# Tuning a minibinder against AlgF

The target is AlgF, an alginate biosynthesis protein from Pseudomonadota.

Target sequence: MMSRLALIGAACLWGASSAWAADIPLYPTGPSEDSAFLRFFNAGSGVLELKAQGSGASLSVSEQARASDFLSVPAGKPVKGSLKQGGHEQALDVSVEPGEFATVFGLPDAPQGLRLVTLREQPDDFNALKASLAFYSLDASCADAGVQVAGRAVDIFKGVADGSLQRRSINPLKLAVQLRCAGASVGAPLELGELAAGQRYSLFLVPSAQGPKLFWAQDTLSN

The binder is a helical minibinder of 64 residues.

Starting sequence: MLTLPEQVYKEFAPHMTENERKLFKILLKQIRAKARTREEQIKMFEYFFKYYGFLPAFREWIAQ

Modelled complex:
């Protein structure tokens, strides 16, 4: 429970003395450690279980809520442990750079069950007056992966390489999207509902037994 | 008199890491270009601080 505010307390001073104690800091004195963020995505069947090494921390990522919250982790330091799904286990060894958001995907891997892939972004758009939407492309069979506004030939993302992601700001709106592979619609439209200003959202293209599959989630932080 | 963005920089930048200050400078450029009111500026500061720390301190400070 180490937060910049929980460690130090509060301070301020000038012509008002009664609202706060003189020189008690509201937050840590001096620079703190960099923020770094790690989440897990369950692209497979059954619960994806994380066991962190050293801390004893654990996390379960269900099929009903396939994306975990972004967890705050020590920047630049390895997060080690294991991810387990369906009797298959893979070692986790990931570090997240200062200011970086990393997502570890538990992908289905025929016939053995589980493969881990990590995708990362360094945010450079802080426009809280718009919604922010990312597209994570992780199915090589979806050539020229893209996303359109459902029912319109309007590209939101186009030609996103396998093993990469893109993020963009869009006006707040009610949105449904259509996955495109090699210039063709794949699957049914995906309804996202109302996208709100100041919120981040992610689209996840992952492989499945039924071909390329698109999921979505709102990006949330662990408290 | 300092503008709100200048006040926020003066108050919070000394407590940031070097990387956070680089990101904060990007935020300040976006505020200058996109935020037209004090309330819009506060929303953009809160958005940044939600991810990079200081959100409770900012909310307490701005309420003074």
């Amino acid at each position: 429970m180490m937060s910049r505010l929980a460690l130090i307390g509060a301070a301020c001073l000038w012509g008002a003395s009664s609202a706060w104690a003189a020189d008690i800091p509201l937050y840590p004195t001096g620079p703190s450690e960099d923020s770094a963020f790690l989440r897990f995505f369950n692209a497979g069947s059954g619960v994806l279980e994380l066991k962190a090494q050293g801390s004893g921390a654990s996390l379960s990522v269900s099929e009903q809520a396939r994306a975990s919250d972004f967890l705050s982790v020590p920047a630049g330091k390895p997060v080690k442990g294991s991810l387990k799904q369906g009797g298959h286990e893979q070692a986790l060894d990931v570090s997240v750079e200062p200011g970086e958001f990393a997502t570890v995907f538990g992908l289905p891997d025929a016939p053995q069950g589980l493969r881990l892939v990590t995708l990362r972004e360094q945010p450079d758009d802080f426009n809280a007056l718009k919604a922010s939407l990312a597209f994570y492309s992780l199915d090589a069979s979806c050539a020229d992966a893209g996303v359109q506004v459902a029912g319109r030939a309007v590209d939101i993302f186009k030609g996103v390489a396998d093993g990469s992601l893109q993020r963009r700001s869009i006006n707040p709106l009610k949105l449904a999207v259509q996955l495109r592979c090699a210039g063709a619609s794949v699957g049914a439209p995906l309804e996202l509902g109302e996208l709100a200003a100041g919120q981040r959202y992610s689209l996840f293209l992952v492989p499945s037994a039924q071909g390329p599959k698109l999921f979505w989630a709102q990006d949330t932080l662990s408290n | 008199m300092l503008t709100l963005p200048e006040q926020v920089y003066k108050e919070f930048a000394p407590h940031m890491t070097e990387n956070e200050r680089k990101l904060f400078k990007i935020l300040l450029k976006q505020i200058r270009a996109k935020a037209r009111t004090r309330e819009e500026q506060i929303k953009m500061f809160e958005y940044f601080f939600k991810y990079y720390g200081f959100l409770p301190a900012f909310r307490e400070w701005i309420a003074q």

The site on AlgF consists mostly of loops. One runs from P123 to L129 and mixes acidic residues (D124, D125) with nonpolar ones (F126, A128, L129). Another carries S32, E33, D34 and S35, while strands contribute F37, F101 and R200.

Every structure and outcome here reflects a computer model's reading of the interface, and none was measured in a lab. Each round mutates the binder, starting from the best design so far, and is judged against that design.

## Round 1: K50L

K50L sends computed binding sharply down. The binder's K50, in helix 3, only grazes the target's G198, Q199 and L221, yet the leucine variant cannot be placed reliably on AlgF. Such light contacts do not explain so large a loss.

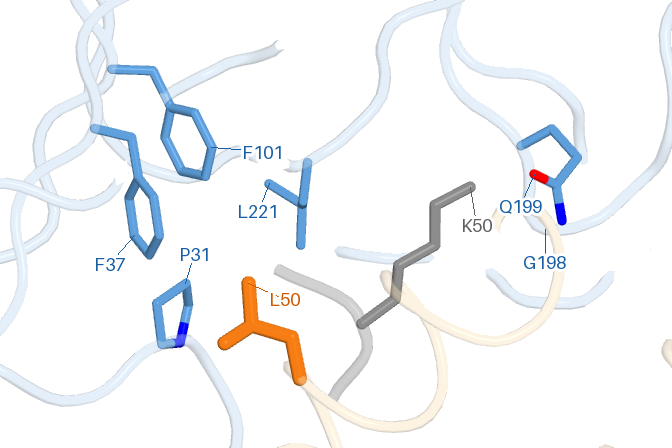
K50L near the target's G198, Q199 and L221, with the old side chain gray, the new one orange and target residues blue. These views use one predicted model apiece and draw its polar contacts as dashes; some don't hold up in repeat predictions, and the text doesn't count them.

## Round 2: Q30W

Q30W is predicted to be strongly deleterious. From helix 2, the binder's Q30 rests against the target's D125 and hydrogen bonds to the backbone at F126. With tryptophan, no dependable pose emerges. A large, rigid ring probably cannot reproduce the fit of a slender, flexible amide side chain.

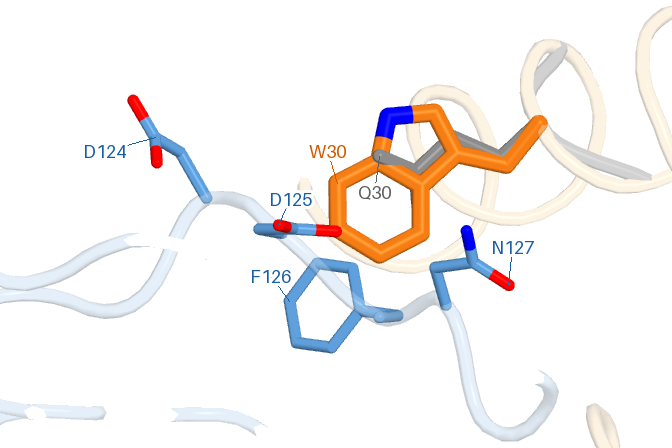
Q30W laid onto the earlier pose, beside the target's D124 to N127.

## Round 3: Y52F+F54M

Y52F+F54M scores far below the starting design. The binder's Y52 touches the target's F126 and hydrogen bonds to its G99 backbone, while the tyrosine's own backbone bonds to the target's R4. The binder's F54 merely brushes the target's R4 and Y27. The double mutant has no clear binding mode. Losing the tyrosine hydroxyl may matter, but the two effects cannot be separated.

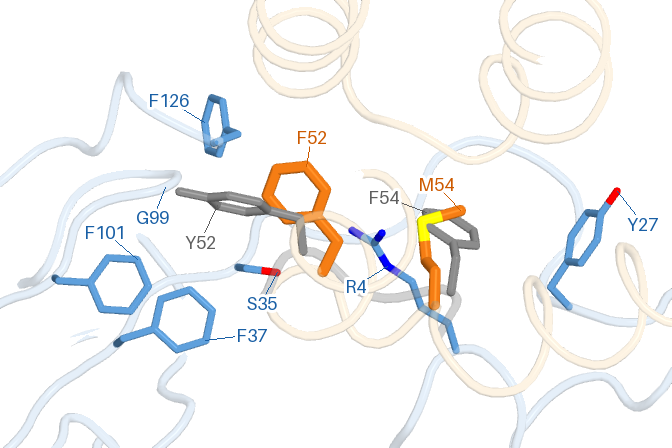
Y52F+F54M laid onto the earlier pose, with the target's R4, Y27, G99 and F126.

## Round 4: Q64Y

The predicted effect of Q64Y is strongly negative. Q64, the binder's last residue, makes no lasting contact with AlgF, yet tyrosine here leaves the whole pose uncertain. The contacts offer no explanation.

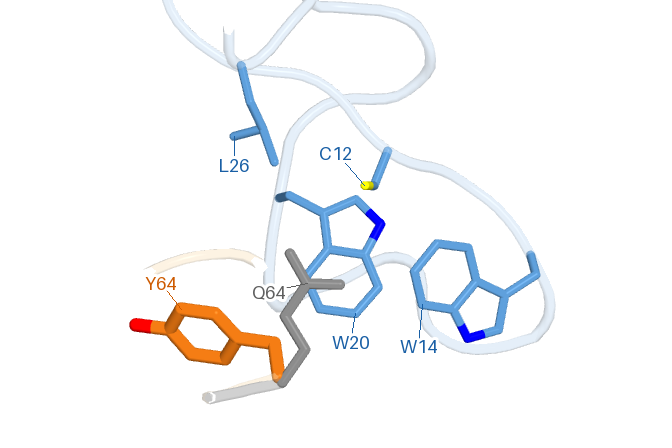
Q64Y laid onto the earlier pose, with the target's C12, W14, W20 and L26.

## Round 5: Y52L

With Y52L, predicted affinity is much lower, and the binder has no reliable placement. Leucine is hydrophobic, but it offers neither a hydroxyl to the target's G99 backbone nor an aromatic ring to the target's F126. Either loss could be responsible.

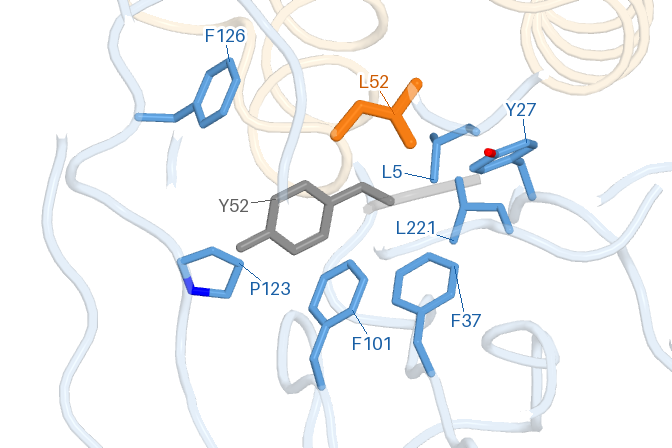
Y52L among the target's F37, F101, P123 and F126.

## Round 6: Y9E+K34N

Y9E+K34N sends computed binding up, and both mutations are carried forward. Binder position 9 has no stable target contact before or after. At position 34, lysine simply leans on the target's N127, whereas asparagine also hydrogen bonds to it, as paired amides readily do. The pose shifts too, bringing the binder's K50 against the target's L221. The new bond is a plausible contributor, though neither mutation is tested alone.

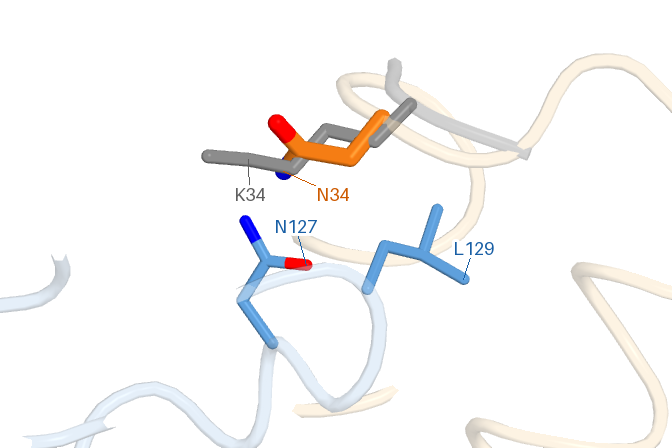
K34N beside the target's N127 and L129.

## Round 7: Y47Q

Y47Q scores far below the best design so far. In the shifted pose, the binder's Y47 lies against the target's D124, F126, A128, G198 and R200, and hydrogen bonds to that aspartate. The glutamine variant finds no convincing pose. Glutamine can still form hydrogen bonds, so the broad ring surface is the likelier loss.

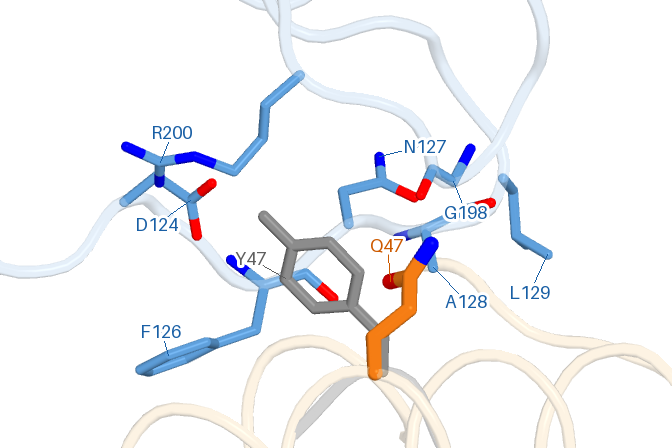
Y47Q laid onto the earlier pose, with the target's D124, F126, A128, G198 and R200.

## Round 8: A35V+F48Y

For A35V+F48Y, the predicted effect is heavily negative. The binder's A35 only skims the target's L129, while the binder's F48 presses on the target's F126. After both mutations the placement is unreliable. A hydroxyl may be unwelcome in that nonpolar contact, or the branched valine may strain the binder's loop.

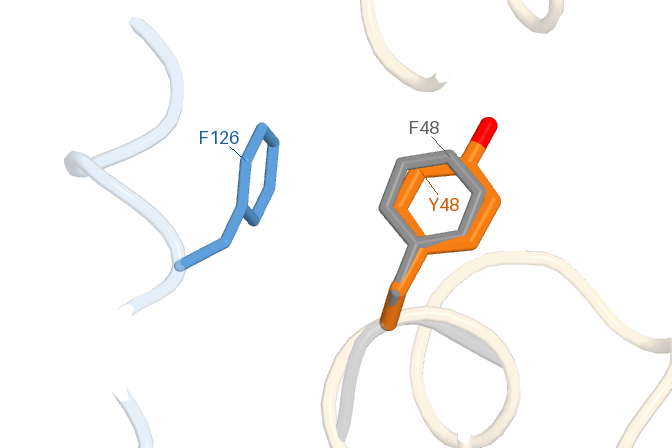
F48Y laid onto the earlier pose, next to the target's F126.

## Round 9: E40L

Computed binding goes down steeply with E40L. The binder's E40 sits against the target's L129, so leucine might seem a natural partner, but the variant has no well-defined pose. That contact does not account for the result. Perhaps the charge helps the binder's own helix.

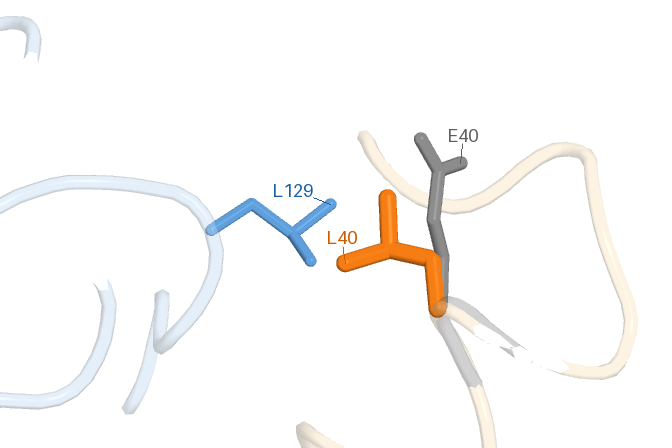
E40L laid onto the earlier pose, next to the target's L129.

## Round 10: Y47F

Y47F is predicted to be beneficial, and it joins the best design so far. The ring gives up its hydrogen bond and packing with the target's D124 but keeps its place against F126, A128, G198 and R200. Elsewhere, the binder's Q30 trades packing on the target's D125 for F126 and gains a bond to the N127 backbone. The binder's M44 reaches the target's A128, while the binder's Y51 leaves the target's R200. Read alongside Y47Q, this suggests that position 47 needs the ring and does better without the hydroxyl, which is costly to strip of water.

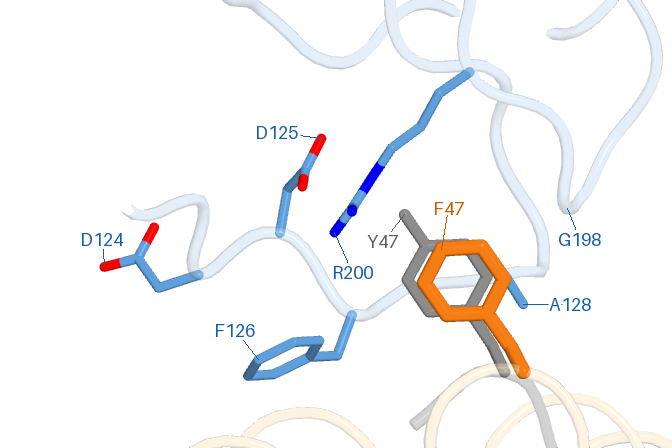
Y47F among the target's D124, F126, A128, G198 and R200.

## Round 11: M44F

M44F is predicted to be roughly neutral, so methionine stays. Both side chains lie along the target's N127, A128 and L129. Phenylalanine also reaches the target's F126, but the binder's Y51 loses contact with the target's F37. The gain and loss may cancel.

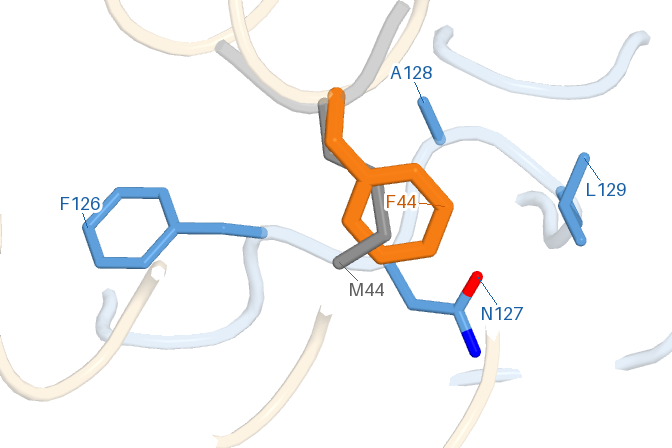
M44F along the target's F126 to L129.

## Round 12: I26F+F48A

Predicted affinity is far lower with I26F+F48A, and no trustworthy pose remains. Both original residues touch the target's F126, and the isoleucine also meets the target's D124. Enlarging one side chain could crowd this region, while shrinking the other could leave a cavity. Neither mutation can be blamed alone.

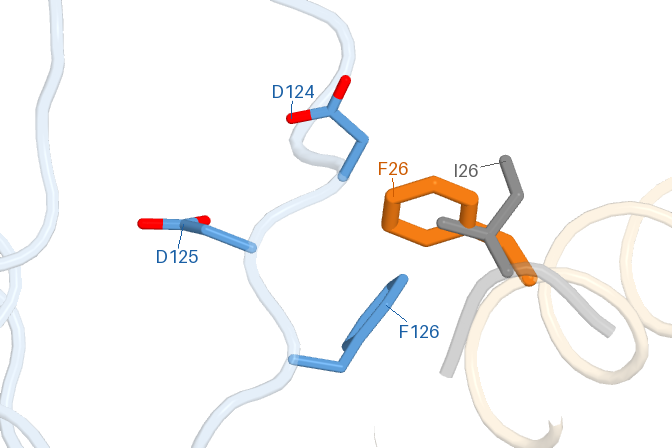
I26F beside the target's D124, D125 and F126.

## Round 13: I26R

I26R scores below the best design so far. Arginine stays against the target's D124 and hydrogen bonds to the backbone at P123 and D124, but gives up the contact with F126. The binder's Q30 also loses its bonds to the target's D124 and F126 backbone. New polar contacts, including one between the binder's N19 and the target's D34, apparently do not repay the looser hold on F126.

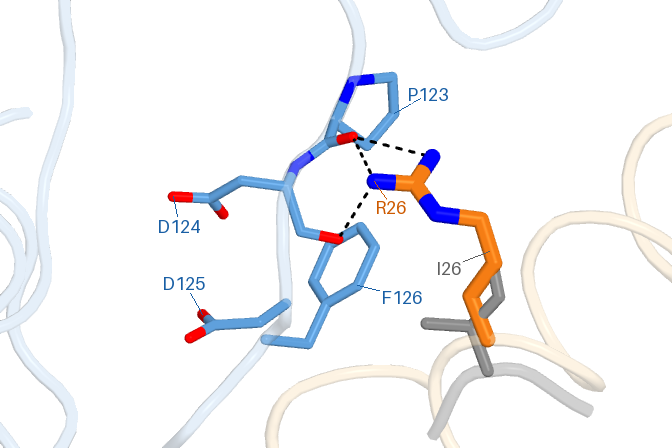
I26R beside the target's P123 to F126.

## Round 14: M44N

M44N is predicted to be severely deleterious. Asparagine hydrogen bonds to the target's A128 backbone but loses methionine's packing along N127 to L129. Despite some new contacts elsewhere, the binder's L23, I26 and L27 all come away from the target's F126. Since phenylalanine is tolerated, position 44 seems to need nonpolar bulk to keep the binder seated.

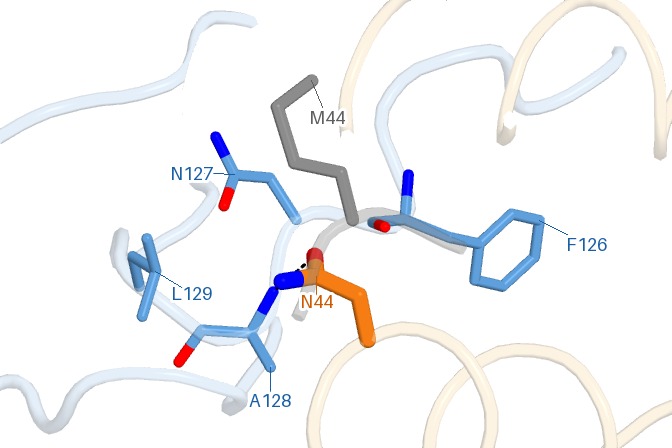
M44N along the target's F126 to L129.

## Round 15: E20T

The predicted effect of E20T is positive, and the mutation is kept. The binder's E20 hydrogen bonds to the target's S32 but puts a negative charge near the target's D34. The shorter, neutral threonine loses that bond and only brushes the aspartate. The binder's N19 now packs against and hydrogen bonds to the target's D34, and the binder's Y51 regains the target's R200, although binder residues Q30 and M44 shed some contacts. Relief of charge repulsion is the likely benefit.

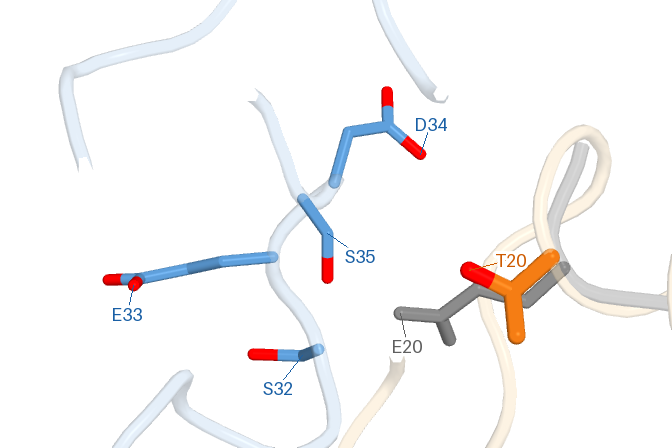
E20T beside the target's S32 to S35.

## The final design: Y9E+E20T+K34N+Y47F

The best design overall carries Y9E+E20T+K34N+Y47F. Its predicted affinity is far higher than that of the starting design, and its interface is modelled with confidence.

Final sequence: MLTLPEQVEKEFAPHMTENTRKLFKILLKQIRANARTREEQIKMFEFFFKYYGFLPAFREWIAQ

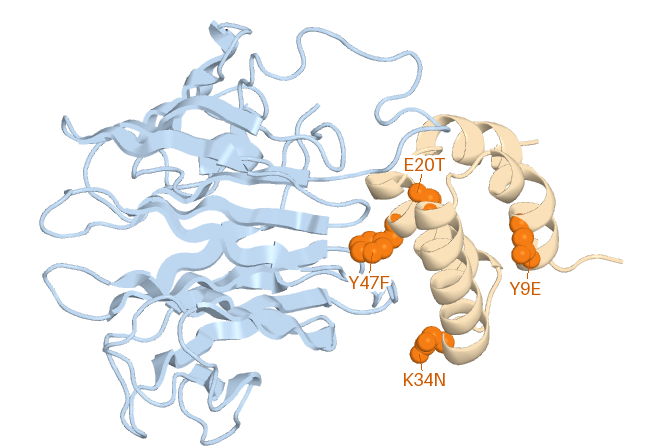
The final complex, with AlgF pale blue, the binder pale orange and the side chains changed by Y9E+E20T+K34N+Y47F as orange spheres.

## What AlgF wants from a binder

The predictions favor a hydrophobic cradle around the target's F126, built from the binder's L23, I26, L27, F47, F48 and Y52. Of the residues tried, phenylalanine does best at position 47 and tyrosine at 52. Position 44 favors a large nonpolar side chain, and the binder's Y51 extends the aromatic surface onto the target's F37, F101, R200 and L221.

Around this core, the predictions favor neutral polar side chains. The binder's Q30 bonds to the target's backbone at D124 and F126, and the binder's N34 pairs with the target's N127. Binder residues T17 and N19 engage the target's D34, with an uncharged threonine nearby at binder position 20.

The predictions argue against negative charge beside the target's D34, small polar residues at binder position 44, glutamine at 47, arginine at 26 and a bulky ring at 30. They also favor keeping the binder's E40, K50 and Q64, where more hydrophobic replacements fare badly for reasons the contacts do not reveal. In these models, an added hydrogen bond does not make up for lost packing around the target's F126.